# Side-chain substitutions in a minibinder against phosphopantetheine adenylyltransferase

An exposed β-strand offers a binder backbone hydrogen bonds, but these must be won from water, and the surrounding side chains must also be accommodated. At this site on phosphopantetheine adenylyltransferase, such a strand lies between helices that mix nonpolar and charged residues. All structures and binding effects described here were computed, and none was measured.

Target sequence: MPIAMYPGSFDPVTRGHLDIIKRSSRMFDTLIVAVLNNSAKTPLFTVKEREEMLRECCKDIPNVKVMSFDGLTVNFAQQQHATVMVRGLRAVTDFENEIQLAHTNHALYPGIETVFLSTSLKWSYLSSTIVREAAHYNHDVSKFVTPNVEAALKKKIREGKV

Starting 75-residue binder: RLPFYIKFEGPYIFLTIRLFNDEDLKKSKEIAKKFKGAKMELEEDKKGRRYAVIKFPYTPENMKRLGKVVANNNQ

In silico complex, binder last:
Amino acid sequence: MPIAMYPGSFDPVTRGHLDIIKRSSRMFDTLIVAVLNNSAKTPLFTVKEREEMLRECCKDIPNVKVMSFDGLTVNFAQQQHATVMVRGLRAVTDFENEIQLAHTNHALYPGIETVFLSTSLKWSYLSSTIVREAAHYNHDVSKFVTPNVEAALKKKIREGKV
Amino acid sequence: RLPFYIKFEGPYIFLTIRLFNDEDLKKSKEIAKKFKGAKMELEEDKKGRRYAVIKFPYTPENMKRLGKVVANNNQ
Repeated sequence: MPIAMYPGSFDPVTRGHLDIIKRSSRMFDTLIVAVLNNSAKTPLFTVKEREEMLRECCKDIPNVKVMSFDGLTVNFAQQQHATVMVRGLRAVTDFENEIQLAHTNHALYPGIETVFLSTSLKWSYLSSTIVREAAHYNHDVSKFVTPNVEAALKKKIREGKV
Repeated sequence: RLPFYIKFEGPYIFLTIRLFNDEDLKKSKEIAKKFKGAKMELEEDKKGRRYAVIKFPYTPENMKRLGKVVANNNQ
């Protein structure tokens, strides 16, 4: 069974991300959860913080590896010998851009296959952006994130960063 | 060739494959045989695009088979 990569910012990781991680981990020999280091926006959490949260969330899934990377996702996938790129889709996603990206990645790395996974309907609306917004306005986020992530969000609130 | 689309819904998985020609349909029928309890239906969207939709139970064995199918889409 092959190596797959699930890239994202994970700022922070949500229960929607974890649903995809858990399902993907049952499909492949290794699942690399790849944290993107570079961003056009200032992230709420550092790369180290995001990696630590992911490792805790995935501690009971032995074939998940958490890594970070800079630059093009497809180049990192090639460096790690991943042959499958996992992309999550929400129910209302316009995925024309995702299809174009999949074609571009295949042109750059012909060994890569992209697969689109839709989560259960329960998480179809959920994103890190929604979680960060809810936390910014002091709403309870325990339904959207695991306890370790909720604690990390509360710490950021106490520091005045949210 | 377009990427596979996988939907998890209740106790079932729906594997959707875009069909451009008869060879795609033949390959989709062969893929369906790899899953225990699979049923395949043909669908068409409003733009006339055709799909094979393979429905099968969400089981550990079928998840292992799904990983192999996805990885070999490159052919």

In the starting model, the binder's first strand paired with target F116 and S118, while its second helix lay against target M27, F28, V84 and V115. Each mutant was made from, and compared with, the current lead, initially the starting design.

## The paired strand and its flanks

The first mutant combined P3K and Y58L. Binder P3 rested on target T114 and F116, and Y58, in a loop, grazed target R23 and R26. Predicted affinity fell sharply, and no reliable complex was obtained. A flexible, charged lysine may have been a poor replacement for a ring on this patch, although Y58L could also have been responsible.

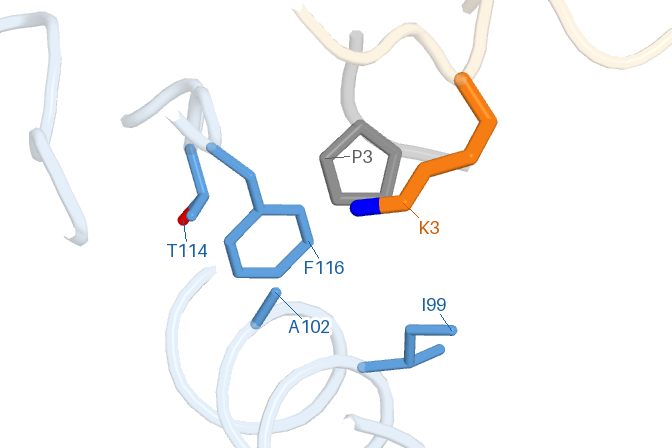
P3K laid onto the earlier pose near target I99, A102, T114 and F116, with the old side chain gray, the new one orange and target residues blue. These views use one predicted model apiece and draw its polar contacts as dashes; the text goes by what most predictions agree on, which may be fewer bonds.

P3E was tested with K7R, replacing the same proline and a strand lysine that just reached target S118. The pair was predicted to be strongly deleterious and gave no trustworthy pose. A charge at position 3 was again a plausible cause, but was not isolated.

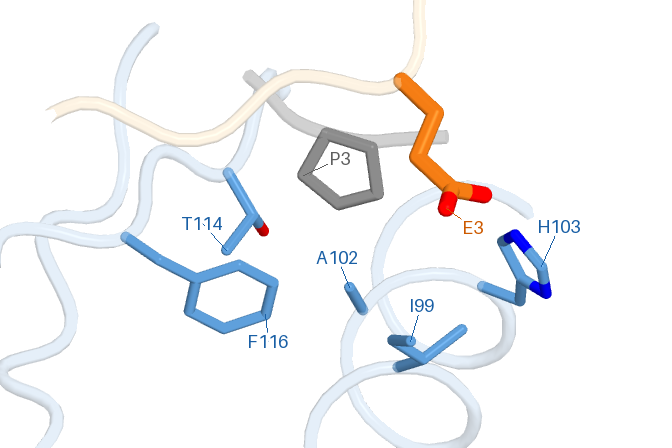
P3E superimposed on the earlier pose, with target I99, A102, H103, T114 and F116.

The next mutant carried P3Y, F4M and Y58D, changing the proline, the neighboring residue whose backbone bonded to target F116, and the loop tyrosine near the target arginines. It was superior by the score and became the current lead. Y3 packed against target I99 and A102 and hydrogen-bonded to H103, M4 kept the backbone bond, and D58 formed a salt bridge with target R26. Binder R1 also gained contact with target H106, and I6 with target M27. Tyrosine's ring and hydroxyl appeared to suit a partly polar helix face, and aspartate a basic one, but their contributions could not be separated.

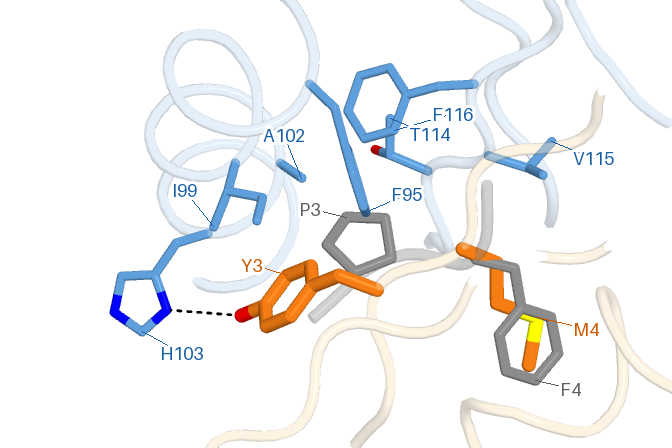
P3Y and F4M among target F95, I99, A102, H103 and T114 to F116.

R1Y and Y3L altered the terminal arginine, which engaged target H106 and formed a salt bridge with E113, and the tyrosine against target I99, A102 and H103. Together they were predicted to be very harmful, and the binder could not be placed with confidence. Leucine cannot supply tyrosine's hydrogen bond, nor tyrosine arginine's salt bridge, and either loss may have mattered.

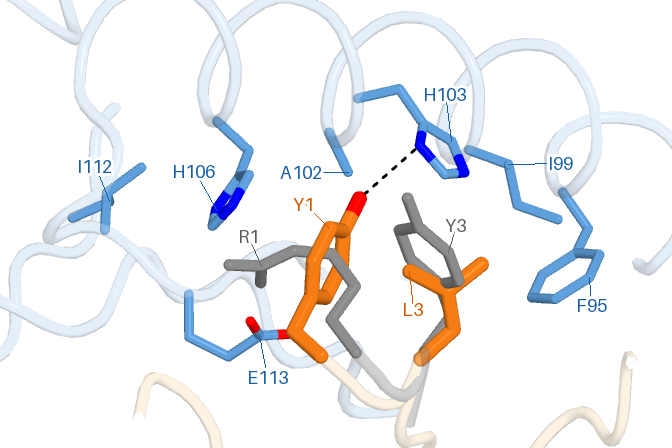
R1Y and Y3L beside target F95, I99, A102, H103, H106, I112 and E113.

Y5K and I6A replaced two bulky strand residues. Y5 touched target L89, F95, F116 and S118, while I6 touched target M27, V115 and L117 and made backbone bonds to F116 and S118. Predicted affinity rose, and both substitutions were carried forward. K5 still lay on target L89, F95 and F116, presumably through its aliphatic stem, and A6 retained only the backbone bonds. Binder M63 gained target R23, while V70 lost target F28. Less bulk may have let the binder settle differently, though the contacts did not clearly explain the gain.

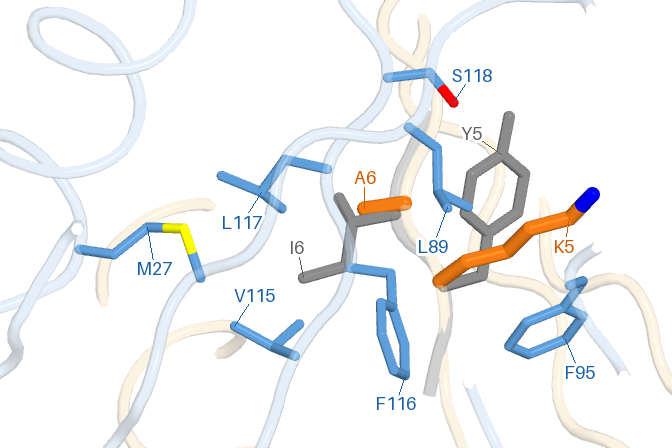
Y5K and I6A with target M27, L89, F95 and V115 to S118.

R1S alone shortened the residue that now lay on target H106 and paired with E113. It was predicted to be beneficial and joined the current lead. S1 made a hydrogen bond to target E113 and left H106. The salt bridge was thus dispensable, perhaps because immobilizing a long, solvated side chain at a chain end cost more than it returned.

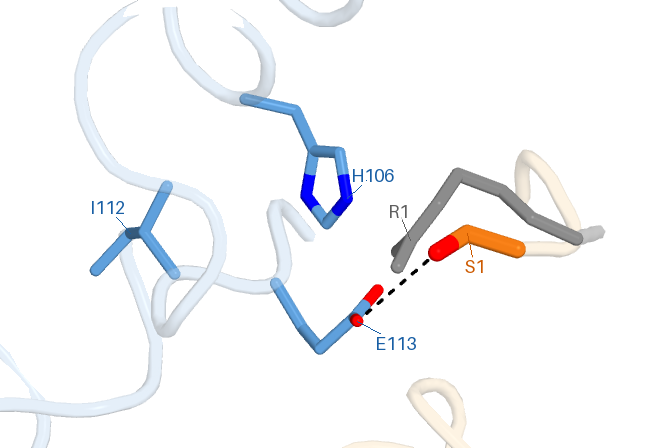
R1S near target H106, I112 and E113.

S1R was combined with V70I, changing the serine bonded to target E113 and a second-helix valine seated on target V84 and V115. This mutant was inferior by the score. R1 recovered its contacts with target H106 and E113, and I70 additionally reached target F28. Undoing R1S probably explained at least part of the decline, and the added contacts did not make up for it.

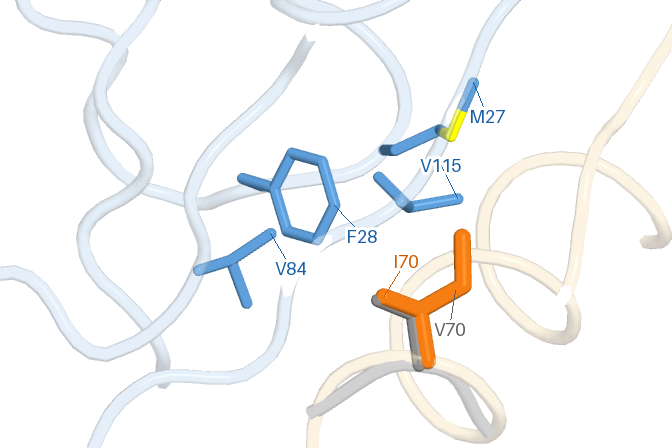
V70I against target M27, F28, V84 and V115.

## The second strand and the helical face

K7R and R18E changed the lysine on target S118 and a second-strand arginine that lay against target E96 and I99, forming a salt bridge with the former. Predicted affinity fell. R7 still touched target S118, but E18 made no lasting contact. Binder Y51 lost target F95 and E96, although R49 took up a salt bridge with E96 and Y3 gained target F116. Placing a carboxylate near an acidic target residue was the likelier cause.

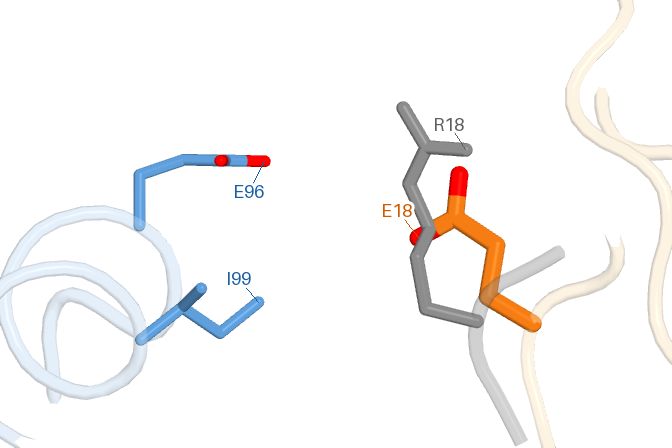
R18E facing target E96 and I99.

P60D and N74H replaced a second-helix proline without stable target contact and an asparagine that hydrogen-bonded to the backbone of target P110 and engaged E113. The combination was predicted to be helpful and was adopted. D60 formed a salt bridge with target R26, while H74 kept the backbone bond and packing with target E113 but lost P110. A further acid beside the basic helix offered the simplest explanation, though neither substitution was tested alone.

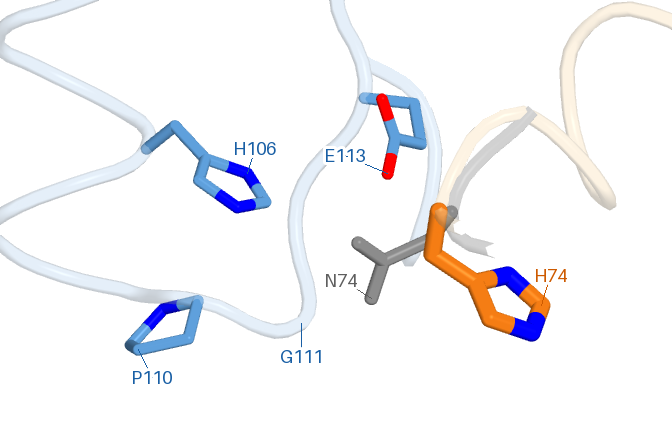
N74H near target H106, P110, G111 and E113.

G67M and V70I enlarged two second-helix residues, a glycine skimming target M27 and F28 and the valine on target V84 and V115. A steep drop in predicted affinity followed, with no credible pose. Because I70 had been accommodated in an earlier complex, methionine crowding the space left by glycine seemed the more probable cause.

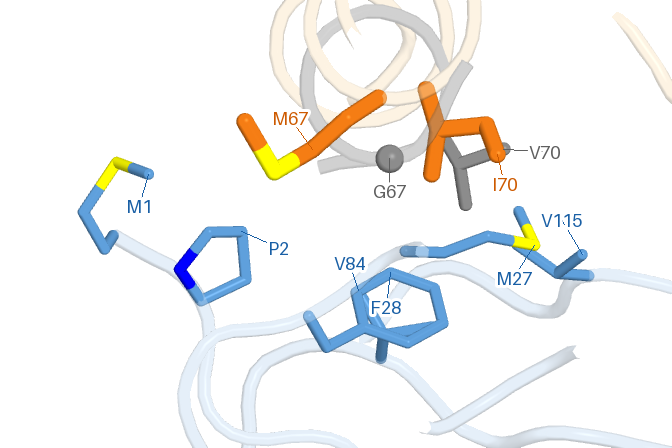
G67M and V70I with target M1, P2, M27, F28, V84 and V115.

A6P and M63E altered the alanine paired with target F116 and S118 and the methionine resting on target R23, R26 and M27. They were predicted to be severely deleterious, and the binding mode became uncertain. Proline lacks the amide hydrogen used in strand pairing, and glutamate would have put a charge against target M27. Either might have sufficed.

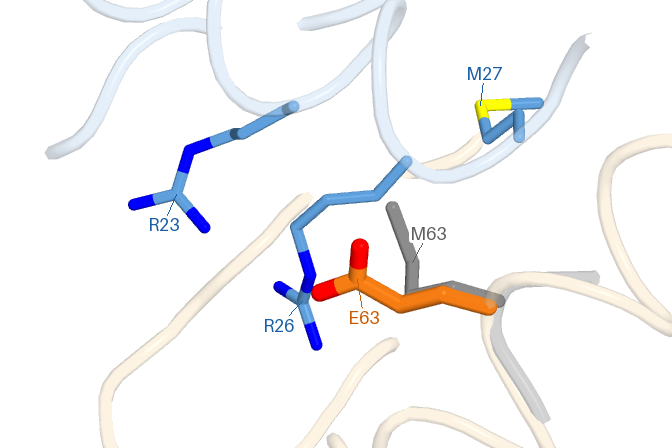
M63E laid onto the earlier pose beside target R23, R26 and M27.

## The rim and neighboring positions

K68R changed a second-helix lysine that had no persistent target contact. It was predicted to be neutral and was not retained. R68 reached target M1, but contact with a probably mobile terminus appeared to be worth little.

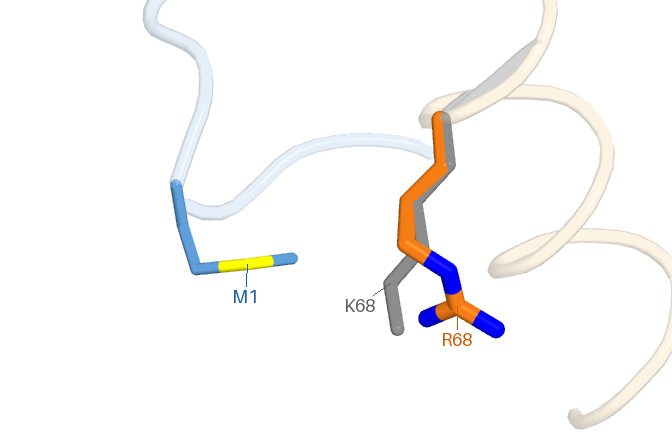
K68R beside target M1.

K39V replaced a third-strand lysine that also lay clear of the target. Predicted affinity was essentially unchanged. V39 likewise stayed out of the interface, consistent with the lack of effect.

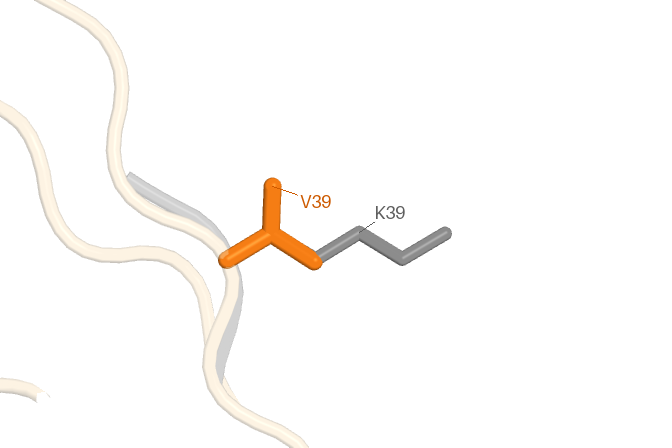
K39V, with no target residue close enough to be drawn.

A32E, in the first helix, was paired with K68R; neither original residue held a target contact. The mutant was about level with the current lead by the score. E32 remained uninvolved and R68 only brushed target M1, so neither was kept.

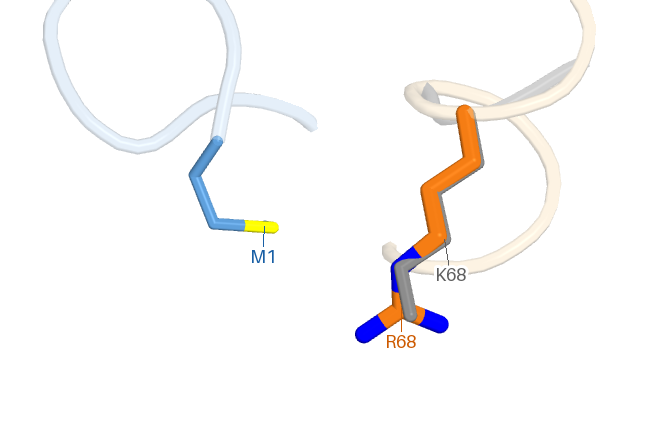
K68R and target M1 in the double mutant.

K64L replaced a second-helix lysine at the edge of target R26 and M27. This single substitution was predicted to be highly harmful, leaving no dependable complex. Such slight contacts did not explain so large an effect; the position may have needed a polar residue to support the binder's own helix.

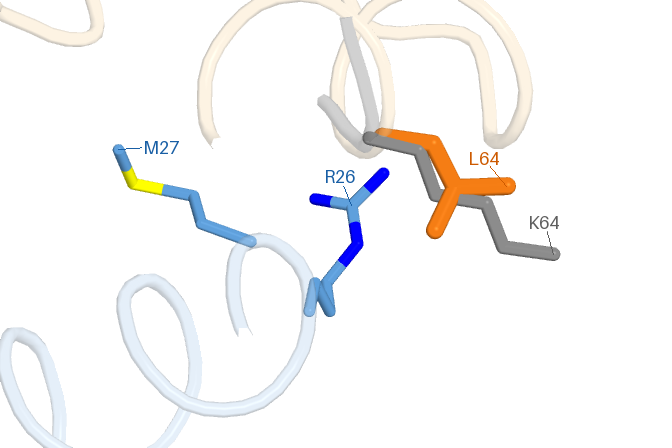
K64L superimposed on the earlier pose near target R26 and M27.

K7E, K29R and K36P changed the lysine on target S118 and two lysines away from the interface, in the first helix and a loop. The set was predicted to be harmless but brought no gain. E7 still touched target S118, and R29 and P36 remained out of contact. Charge at position 7 appeared to matter little, which pointed further to R18E and P3E in the earlier K7R mutants.

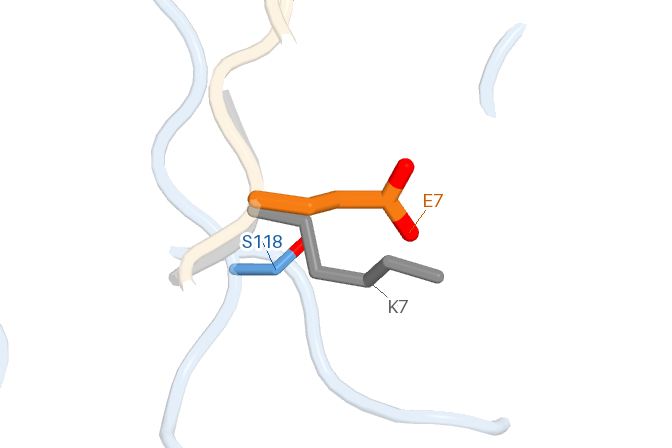
K7E next to target S118.

A6S and F8E replaced the strand-pairing alanine and a phenylalanine lying on target R23 and L117. Predicted affinity dropped steeply, and no convincing pose emerged. Glutamate might have paired with the target arginine, but could not have covered the leucine as a ring does. The serine hydroxyl may also have been poorly accommodated.

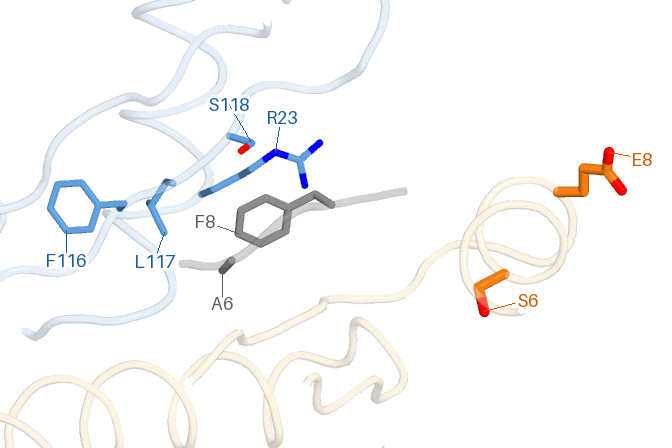
F8E and A6S laid onto the earlier pose with target R23, F116, L117 and S118.

K27R, in the first helix, was combined with K39V, both at positions without lasting target contact. The predicted effect was neutral, and the current lead stood. Neither new side chain engaged the target, and binder H74 lost its packing on target E113 at no evident cost.

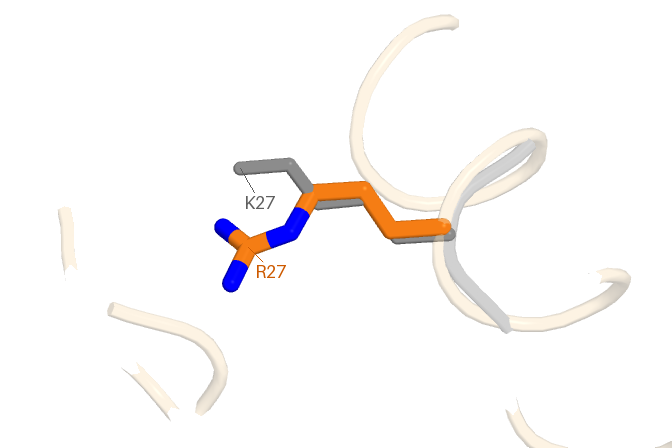
K27R, with no target residue near enough to be shown.

## What the site favors

The best design carried R1S, P3Y, F4M, Y5K, I6A, Y58D, P60D and N74H. It was far superior to the starting binder by the score, with a confidently modelled interface.

Final sequence: SLYMKAKFEGPYIFLTIRLFNDEDLKKSKEIAKKFKGAKMELEEDKKGRRYAVIKFPDTDENMKRLGKVVANNHQ

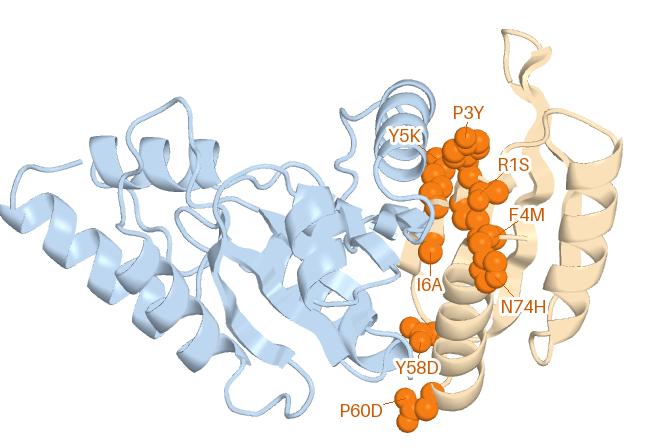
The final complex, with the target pale blue, the binder pale orange and side chains that differ from the start as orange spheres.

The predictions favored backbone pairing of binder positions 4 and 6 with target F116 and S118, with alanine sufficient at 6. Around this core they favored tyrosine at 3 against target I99, A102 and H103, a long aliphatic stem at 5, and phenylalanine at 8 over target L117. On the binder's helix, they favored nonpolar M63, L66 and V70 against target M27, V84 and V115, with glycine at 67 and lysine kept at 64.

At the margins, the preferred design matched the target's charges, with aspartates at 58 and 60 facing target R23 and R26, and arginine at 18 facing target E96. Serine was favored over arginine at position 1, beside target E113. Mostly on the evidence of combined substitutions, the predictions argued against proline in the paired strand, charges at 3, 8 or 63, an acid at 18 and bulk at 67. Substitutions far from the target offered no predicted benefit.